Engineer: Let's start with the two chains. What are the target and the starting binder?

Analyst: The target is a sugar-phosphate isomerase of the RpiB/LacA/LacB family, possibly just one domain of it. The binder is a 71-residue miniprotein.

Target sequence: MTDSGIKVKKLGIGCDHLGLAMKNDLRDHLAAQGIEVVDLGVHDETPVDYPDMGSGLARELAAGAFERGILICGTGAGMAIAANKVPGVRAVCVTDPYTAERAIASNDAHVVTFGAQITGLSVARMLADIFIRNSFQGGRSAPKVAKLAALDEAR

Starting binder sequence: GAKFKEKLSEEDREELEEAEEQIAYLDRKIAEVMASGSENRDEKLVELYEQWYKYMRMRHKLYQKAGEDDD

In silico complex, binder last:
């Protein structure tokens, strides 16, 4: 139920219509571990364009509504692209546990994305569990991440 | 690269070689499971990824020890 090592108190989750089942499963899985999960939808199978959901969650994160986010679509790729268009937000599409760890530890990502057509529910839970239990490592990674922030300023 | 091996002890180089061998084996097993129509494919992938992730972290620590940049 409660798991030591969790680094996130509040997390946003969102999906397009293809990701509905995975979103609901991950929301419940994370909430059972004591995380406050803000569910941005969708809540039924009505189609939604991934740029709208992806940028919407990313803007709420940038405004401080929650600490990290999970976004789901068919492949996860579009959600990552959309979230990365929001200044100050770093999103990574992950399919394996090593990248899920590095996205936080090395790249200080705020959002991971999954593809409902790519990743099964059990693997997605594994990836989400890694995502919530890691922190930015700092050190030599910090100046590299600062360069990413500078790219936002240059736009 | 090959240059990071010069900064590792013999024991660490053997450990790195073992990790690389296991990663390659597990990559093949993961690919096989992904291509299968097995009804428990997802659970099999979790088991394989747990082992794969262990060796990926081992390799990462050895890269760090040798002074390689992380990603």
């Amino acid at each position: 139920m409660t798991d030591s090592g969790i680094k996130v108190k509040k997390l946003g989750i969102g999906c397009d219509h293809l990701g509905l089942a995975m979103k609901n499963d991950l929301r419940d899985h994370l909430a059972a571990q004591g995380i406050e999960v803000v569910d941005l939808g969708v809540h039924d199978e009505t189609p939604v364009d991934y740029p709208d959901m992806g940028s919407g969650l990313a803007r709420e994160l940038a405004a401080g509504a929650f600490e990290r986010g999970i976004l789901i679509c068919g492949t996860g790729a579009g959600m990552a692209i959309a979230a990365n268009k929001v200044p100050g937000v770093r999103a990574v599409c992950v399919t394996d546990p090593y990248t899920a760890e590095r996205a936080i530890a090395s790249n200080d990502a705020h959002v991971v994305t999954f593809g409902a057509q790519i990743t099964g529910l059990s693997v997605a839970r594994m990836l989400a569990d890694i995502f919530i239990r890691n922190s930015f490592q700092g050190g030599r990674s910090a100046p590299k991440v600062a360069k990413l922030a500078a790219l936002d300023e240059a736009r | 690269g090959a240059k990071f091996k010069e900064k590792l002890s013999e024991e660490d180089r053997e450990e790195l070689e073992e990790a690389e061998e296991q990663i390659a084996y597990l990559d093949r097993k993961i690919a096989e499971v992904m291509a299968s129509g097995s009804e428990n494919r997802d659970e099999k992938l979790v088991e394989l990824y747990e082992q794969w992730y262990k060796y990926m972290r081992m390799r990462h620590k050895l890269y760090q020890k040798a002074g390689e940049d992380d990603d």

Engineer: Where does the binder sit, and how far can I trust the picture?

Analyst: It covers a patch made of two target helices and nearby loops. One stretch runs from Asp96 through Pro97, Tyr98 and Glu101 to Arg102, the other from Gly120 through Val123 and Met126 to Ile130. Arg140 and Lys144 lie at the edge. The binder's second helix supplies most of the contacts: Asp42, Val46, Tyr49, Glu50, Trp52, Tyr53, Met56, Arg57 and His60. Asp69, in the tail, forms salt bridges with Arg140 and Lys144. Structures and effects alike are computed by a model: likely, but never verified by measurement.

Engineer: Take the first mutant, lysine 3 to glutamate. Is it an upgrade?

Analyst: No, more of a sidegrade, by prediction. Residue 3 is in a loop with no steady target contact, before or after the change. Reversing its charge there probably gives the target little to respond to. The working design stays as it was.

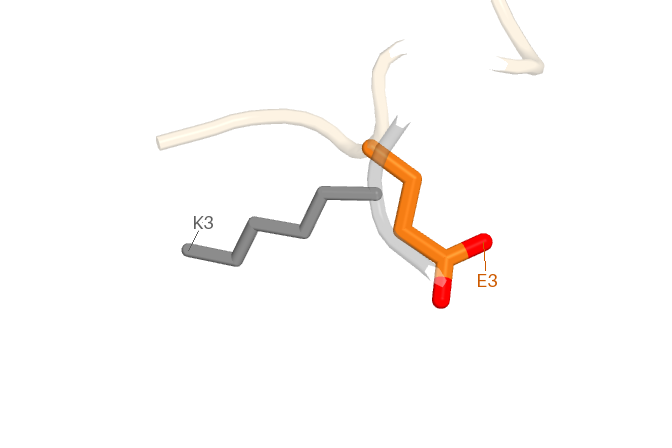
Lysine 3 to glutamate, with the old side chain gray and the new one orange; no target residue, which would be blue, is close enough to be drawn. The close-ups each come from a single predicted structure, whose polar contacts are dashed; a bond that most other predictions lack is treated as absent in the text.

Engineer: Next, aspartate 42 to tyrosine together with glutamate 43 to asparagine. Does the binder bind better or worse than the working design?

Analyst: Much worse, the model predicts. Asp42 rests against the target's Gly120 and Ser122, and its side chain hydrogen-bonds to Ser122 and to the backbone of Leu121, Ser122 and Val123. Glu43 only grazes Ser122. The mutant can't be placed reliably, so its new contacts can't be read. Tyrosine may be too bulky for aspartate's place, but the paired change leaves that open. We keep the working design.

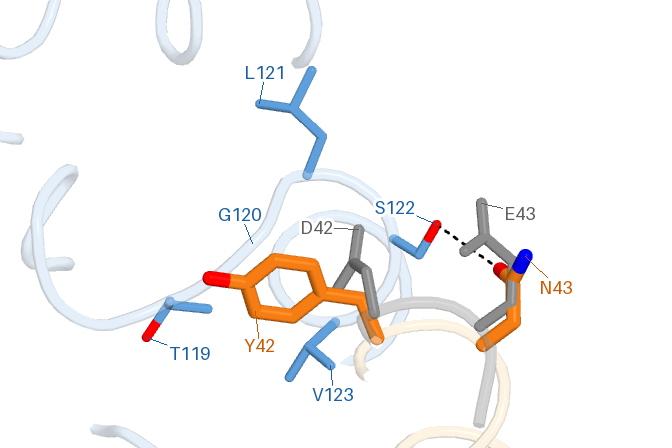
Aspartate 42 to tyrosine and glutamate 43 to asparagine, near target residues Gly120, Leu121, Ser122 and Val123.

Engineer: Now the tail: glutamate 68 to valine and aspartate 70 to valine. Does that mutant still hold onto the target as well as before?

Analyst: Yes, and even better, by prediction. The old side chains had only slight contact, Glu68 with Arg140 and Asp70 with Lys144. Val68 still skims Arg140, and Val70 touches nothing steadily. The gain appears next door: Asp71 now makes a salt bridge with Arg102, a hydrogen bond to Gln137 and a backbone hydrogen bond to Lys144. Glu50 loses its contact with Met126. Perhaps the new Asp71 contacts outweigh that loss, though the two valines can't be credited separately. Both carry forward into the working design.

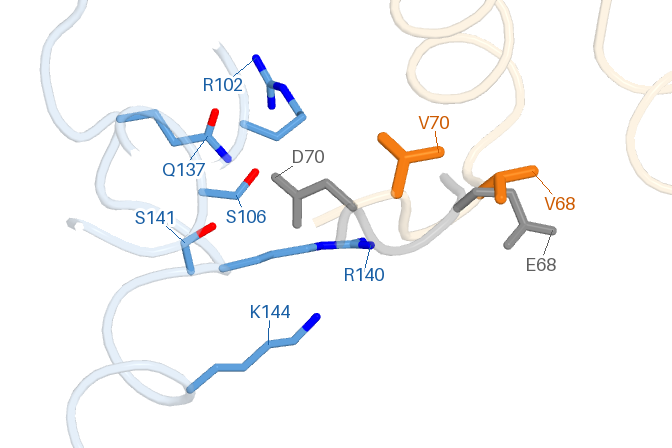
Glutamate 68 to valine and aspartate 70 to valine, near target residues Arg102, Gln137, Arg140 and Lys144.

Engineer: Would you expect histidine 60 to glutamine to loosen the binder's hold on the target?

Analyst: Yes, it is predicted to loosen. His60, on helix 2, lies against Tyr98 and Arg102 and hydrogen-bonds to both. Gln60 has only faint contact with them. Asp71 picks up hydrogen bonds to Ser141, but its backbone bond to Lys144 goes. Glutamine is polar too, so the likely loss is the aromatic ring's contact. Histidine stays.

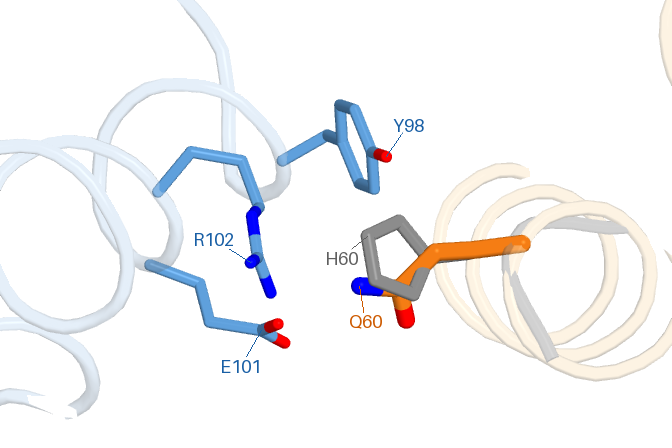
Histidine 60 to glutamine, near target residues Tyr98, Glu101 and Arg102.

Engineer: What about aspartate 42 to glutamate with valine 46 to phenylalanine? Is it an upgrade?

Analyst: No, a steep downgrade in the predictions. Asp42 has the hydrogen bonds around Ser122 described earlier, and Val46 sits against Ser122 and Val123. The mutant gets no reliable placement. Glutamate keeps the charge but is longer, and phenylalanine is far larger than valine, so size is a plausible problem at either position. The pair doesn't say which matters more, and neither is kept.

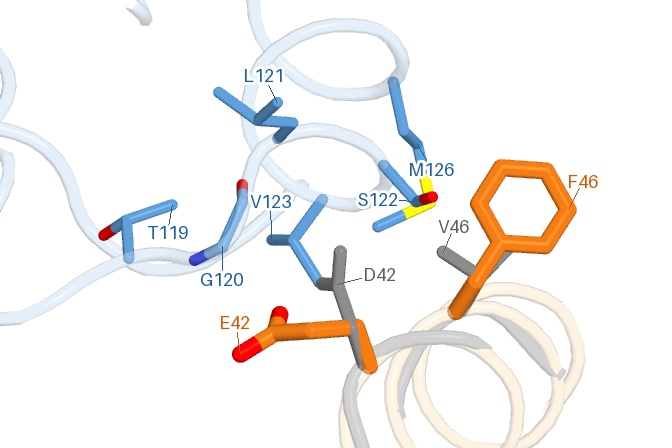
Aspartate 42 to glutamate and valine 46 to phenylalanine, with the mutant laid onto the earlier design's pose, near target residues Gly120, Ser122, Val123 and Met126.

Engineer: Lysine 44 to glutamine, then. Better or worse than the working design?

Analyst: Neither; predicted binding looks about equal. Residue 44 is on helix 2, but neither side chain makes steady contact with the target. Losing a positive charge there seems to matter little. The working design is unchanged.

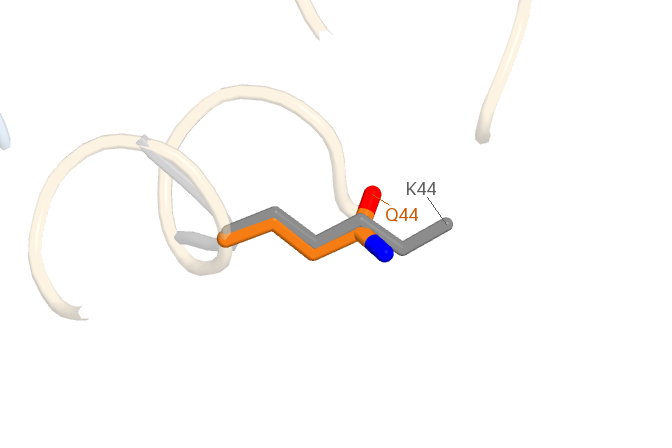
Lysine 44 to glutamine; no target residue is close enough to be drawn.

Engineer: Tyrosine 53 to phenylalanine, combined with aspartate 71 to glycine: does this mutant still hold on as well as before?

Analyst: No, it is expected to hold on less well. Tyr53 lies against Pro97, Tyr98, Glu101 and Ile130 and hydrogen-bonds to Glu101. Phe53 keeps all four neighbors but loses that bond. Gly71, with no side chain, gives up the salt bridge with Arg102 and the hydrogen bonds to Ser106 and Gln137, and its backbone bonds to Ser141 instead of Lys144. Lost polar contacts probably explain the drop, but the blame can't be divided. Both original residues stay.

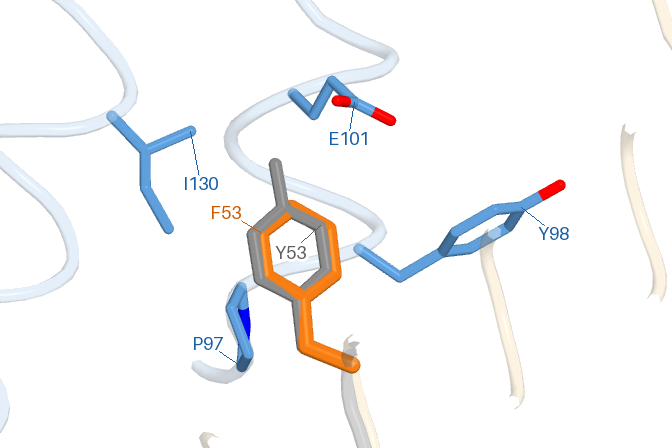
Tyrosine 53 to phenylalanine, near target residues Pro97, Tyr98, Glu101 and Ile130.

Engineer: Would valine 46 to alanine plus methionine 56 to serine loosen the hold?

Analyst: Yes, severely, according to the model. Val46 covers Ser122 and Val123, while Met56 rests against Tyr98. With both changed, no trustworthy placement remains. Each replacement is smaller, and serine is polar as well, so lost greasy surface is a reasonable suspect. The two effects aren't separated, and the working design stands.

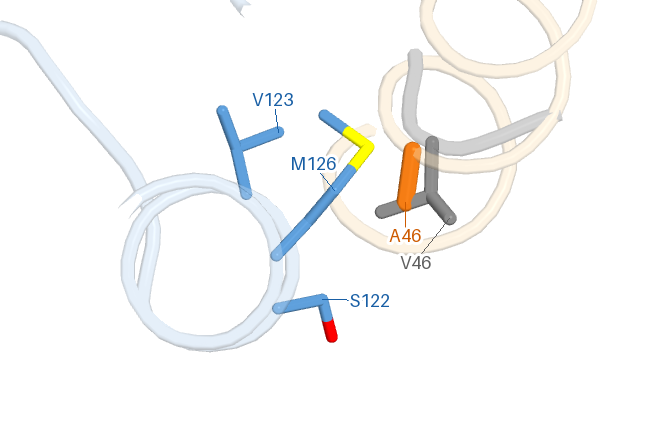
Valine 46 to alanine, near target residues Ser122, Val123 and Met126.

Engineer: Leucine 45 to methionine and valine 46 to proline: an upgrade?

Analyst: No, a large predicted downgrade. Residue 45 skims Val123 either way. Pro46 still meets Val123 but loses Ser122, and nearby Asp42 loses its contact with Gly120 and its hydrogen bonds to the backbone of Leu121 and Ser122. Proline fits poorly inside a helix, so it may disturb this stretch, although leucine 45 changed too. We discard both.

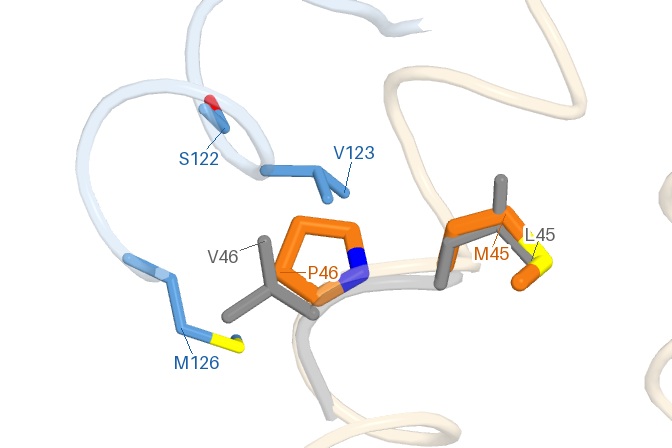
Leucine 45 to methionine and valine 46 to proline, near target residues Ser122, Val123 and Met126.

Engineer: Now valine 46 to glutamine with tryptophan 52 to phenylalanine. Does the binder bind better or worse?

Analyst: Far worse, by prediction. Val46 has its place against Ser122 and Val123, and Trp52 lies across Asp96, Pro97 and Tyr98. The mutant has no dependable pose to compare. Glutamine puts a polar group where valine was greasy, and phenylalanine is smaller than tryptophan; either could hurt. Both go back.

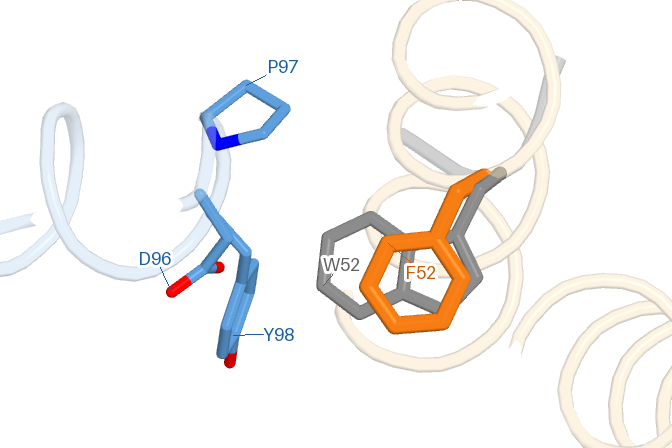
Tryptophan 52 to phenylalanine, near target residues Asp96, Pro97 and Tyr98.

Engineer: Aspartate 42 to tryptophan, on its own this time. Does it hold on as well as before?

Analyst: No, the predicted hold is far weaker. This single change is enough to leave the model without a reliable placement. It removes the small acid that bonds to Ser122 and the neighboring backbone, and puts in a large, uncharged ring system that probably can't replace it. Asp42 remains.

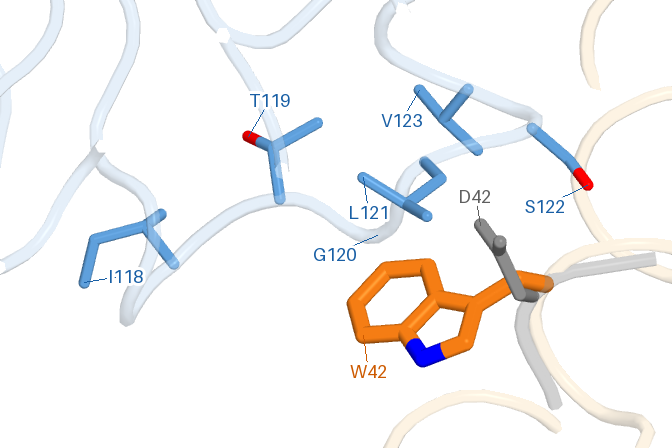
Aspartate 42 to tryptophan, near target residues Gly120, Leu121, Ser122 and Val123.

Engineer: Would you expect arginine 41 to alanine, right beside it, to loosen the hold?

Analyst: No, the model expects it to tighten. Yet residue 41, on helix 2, makes no steady target contact as arginine or as alanine, so the contacts don't explain the gain. Alanine 41 joins the working design.

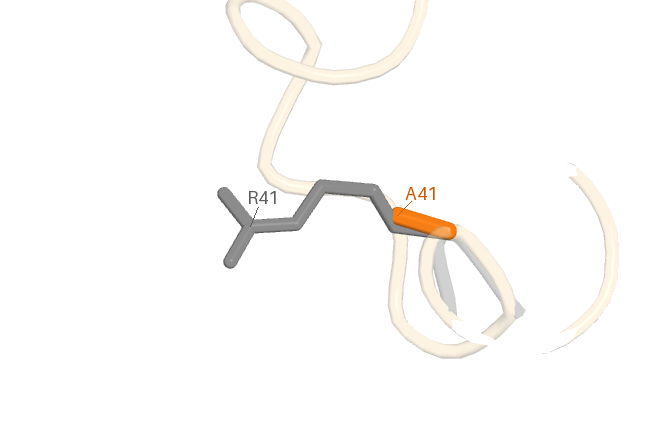
Arginine 41 to alanine; no target residue is close enough to be drawn.

Engineer: Back to position 60: is histidine to glutamate an upgrade?

Analyst: No, a predicted downgrade. Glu60 forms a salt bridge with Arg102 and keeps a hydrogen bond to Tyr98, and Asp71 gains contacts with Ser141. But Glu60 also sits close to the target's Glu101, and those like charges should repel. As with glutamine, the aromatic ring is gone. His60 stays.

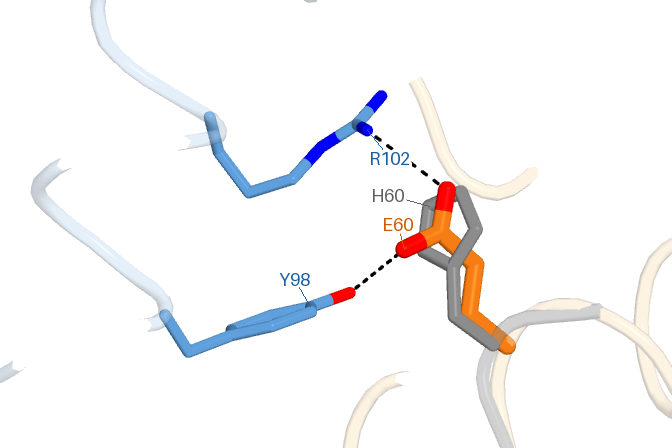
Histidine 60 to glutamate, near target residues Tyr98 and Arg102.

Engineer: Glutamate 43 to lysine and tyrosine 49 to threonine: better or worse than the working design?

Analyst: Much worse, the predictions say. Residue 43 merely grazes Ser122 in both versions. Tyr49 spans Asp96, Pro97, Val123 and Met126, while Thr49 reaches only Pro97. Asp71 also loses its salt bridge with Arg102. The smaller side chain at 49 probably leaves much of the surface uncovered, though lysine 43 may contribute. Neither change is kept.

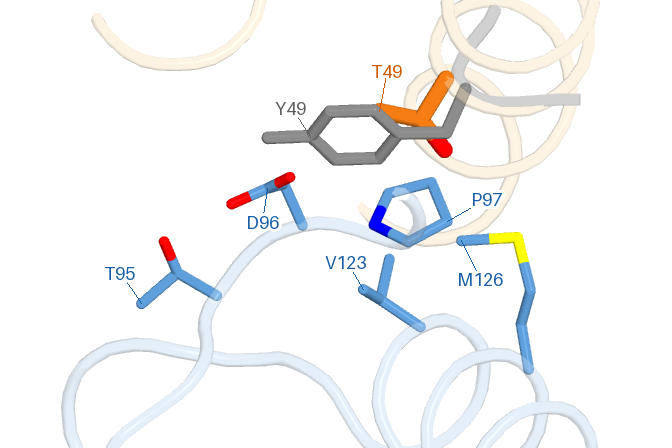
Tyrosine 49 to threonine, near target residues Asp96, Pro97, Val123 and Met126.

Engineer: Does the mutant with tyrosine 53 to phenylalanine and arginine 57 to leucine still hold on as well?

Analyst: No, less well, by prediction. Phe53 again keeps its neighbors and loses the hydrogen bond to Glu101. Arg57 touches Glu101 lightly; Leu57 lightly touches Glu101 and Tyr98. His60 also loses its contact with Tyr98. The missing hydrogen bond is a likely factor, but leucine 57 can't be ruled out. The working design holds its place.

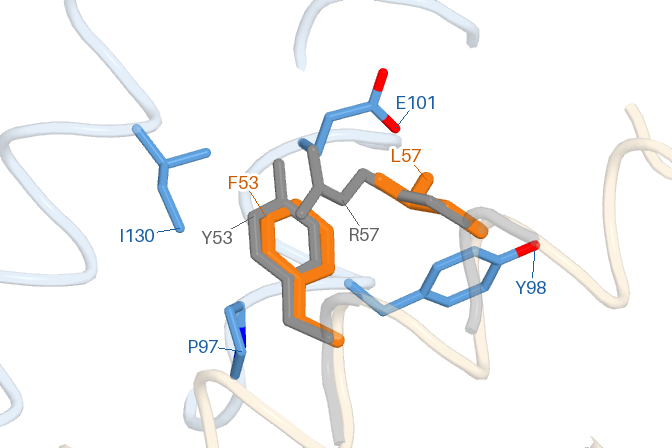
Tyrosine 53 to phenylalanine and arginine 57 to leucine, near target residues Pro97, Tyr98, Glu101 and Ile130.

Engineer: Would tyrosine 49 to serine with aspartate 69 to tyrosine loosen the hold?

Analyst: Yes, by a wide margin in the model. Ser49 keeps Pro97 and Met126 but loses Asp96 and Val123. Tyr69 still lies against Arg140 but gives up the salt bridge with Lys144. Asp71 takes over that salt bridge, losing its links to Arg102 and Gln137. A small side chain at 49 and a lost charge at 69 could both cost binding, in unknown shares. Both are dropped.

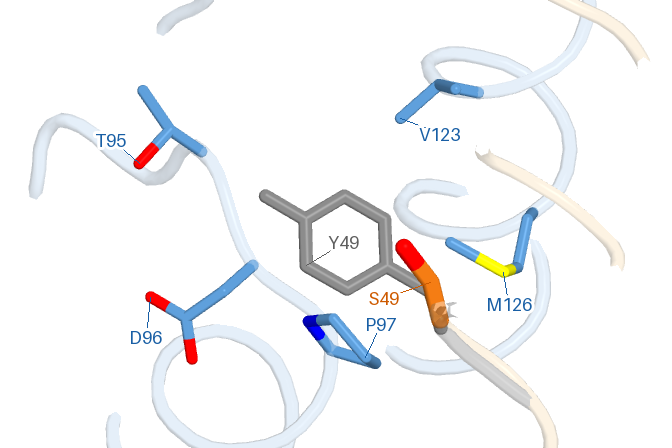
Tyrosine 49 to serine, near target residues Asp96, Pro97, Val123 and Met126.

Engineer: On the first helix, is aspartate 27 to serine with methionine 34 to lysine an upgrade?

Analyst: Yes, a predicted upgrade. Neither position has steady target contact before or after, so the contacts offer no explanation, and the two changes can't be ranked against each other. Both enter the working design.

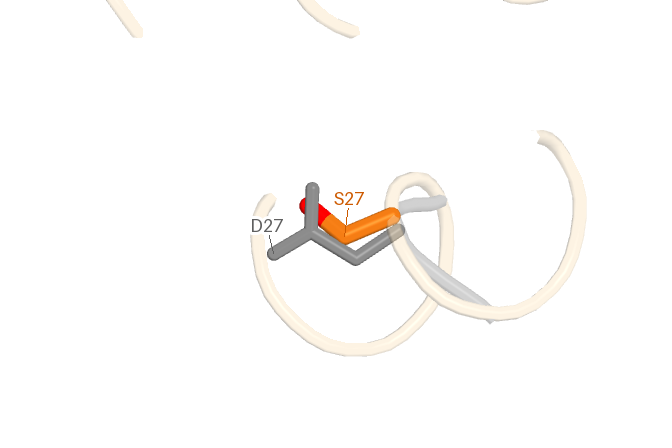
Aspartate 27 to serine; no target residue is close enough to be drawn.

Engineer: Aspartate 71 to asparagine: does the binder bind better or worse?

Analyst: Neither; the two are predicted to be about equal. Asn71 swaps the salt bridge with Arg102 for a hydrogen bond, keeps Ser106 and the backbone bond to Lys144, and loses Gln137. Asparagine is similar in size and still polar, which may be enough here. Aspartate stays in the working design.

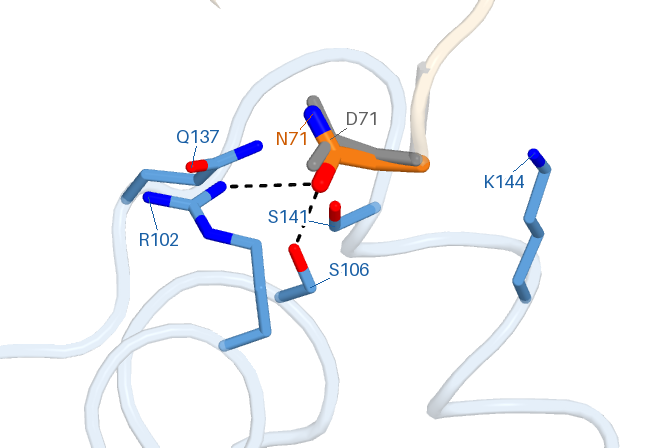
Aspartate 71 to asparagine, near target residues Arg102, Ser106, Gln137 and Lys144.

Engineer: And tyrosine 49 to phenylalanine: does it hold on as well as before?

Analyst: Yes, just as well, by prediction. Phe49 meets the same four residues: Asp96, Pro97, Val123 and Met126. The aromatic ring probably does the work, with little need for the hydroxyl. With no gain, tyrosine stays.

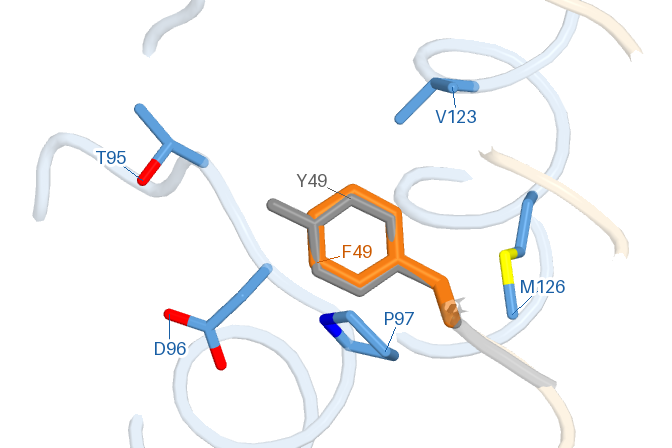
Tyrosine 49 to phenylalanine, near target residues Asp96, Pro97, Val123 and Met126.

Engineer: So which design comes out on top?

Analyst: The working design carrying serine 27, lysine 34, alanine 41, valine 68 and valine 70. It is predicted to bind far better than the start.

Final binder sequence: GAKFKEKLSEEDREELEEAEEQIAYLSRKIAEVKASGSENADEKLVELYEQWYKYMRMRHKLYQKAGVDVD

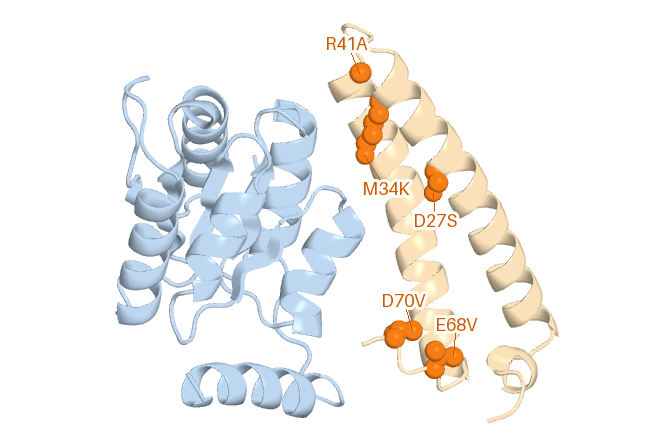
The whole final complex, target pale blue and binder pale orange, with the side chains that differ from the start as orange spheres.

Engineer: What does this target want from a binder?

Analyst: The predictions favor a helix with a small acid at one end and a greasy, aromatic face along its length. At 42, keep aspartate for the Ser122 region: tryptophan alone fails badly, and tyrosine and glutamate fail in pairs. At 46, keep valine against Ser122 and Val123; larger, smaller, polar and proline replacements all do far worse, though always alongside another change. At 49, use an aromatic ring, tyrosine or phenylalanine, over Pro97 and Met126. Serine and threonine look poor there, again in pairs.

Tryptophan 52 and methionine 56 are best left alone, on thinner evidence, since each was changed only once and with a partner. At 53, tyrosine looks preferable to phenylalanine, probably for its bond to Glu101. At 60, histidine beats both glutamine and glutamate in single changes, so avoid putting a negative charge near Glu101.

In the tail, a polar residue at 71, aspartate or asparagine, suits Arg102 and Ser106, and an acid at 69 can pair with Lys144. Valines at 68 and 70 help as a pair. Away from the interface, changes at 3 and 44 are neutral, while those at 41 and at 27 with 34 help for reasons the contacts don't show. So the predictions favor protecting the central helix face and exploring the tail and the outer positions.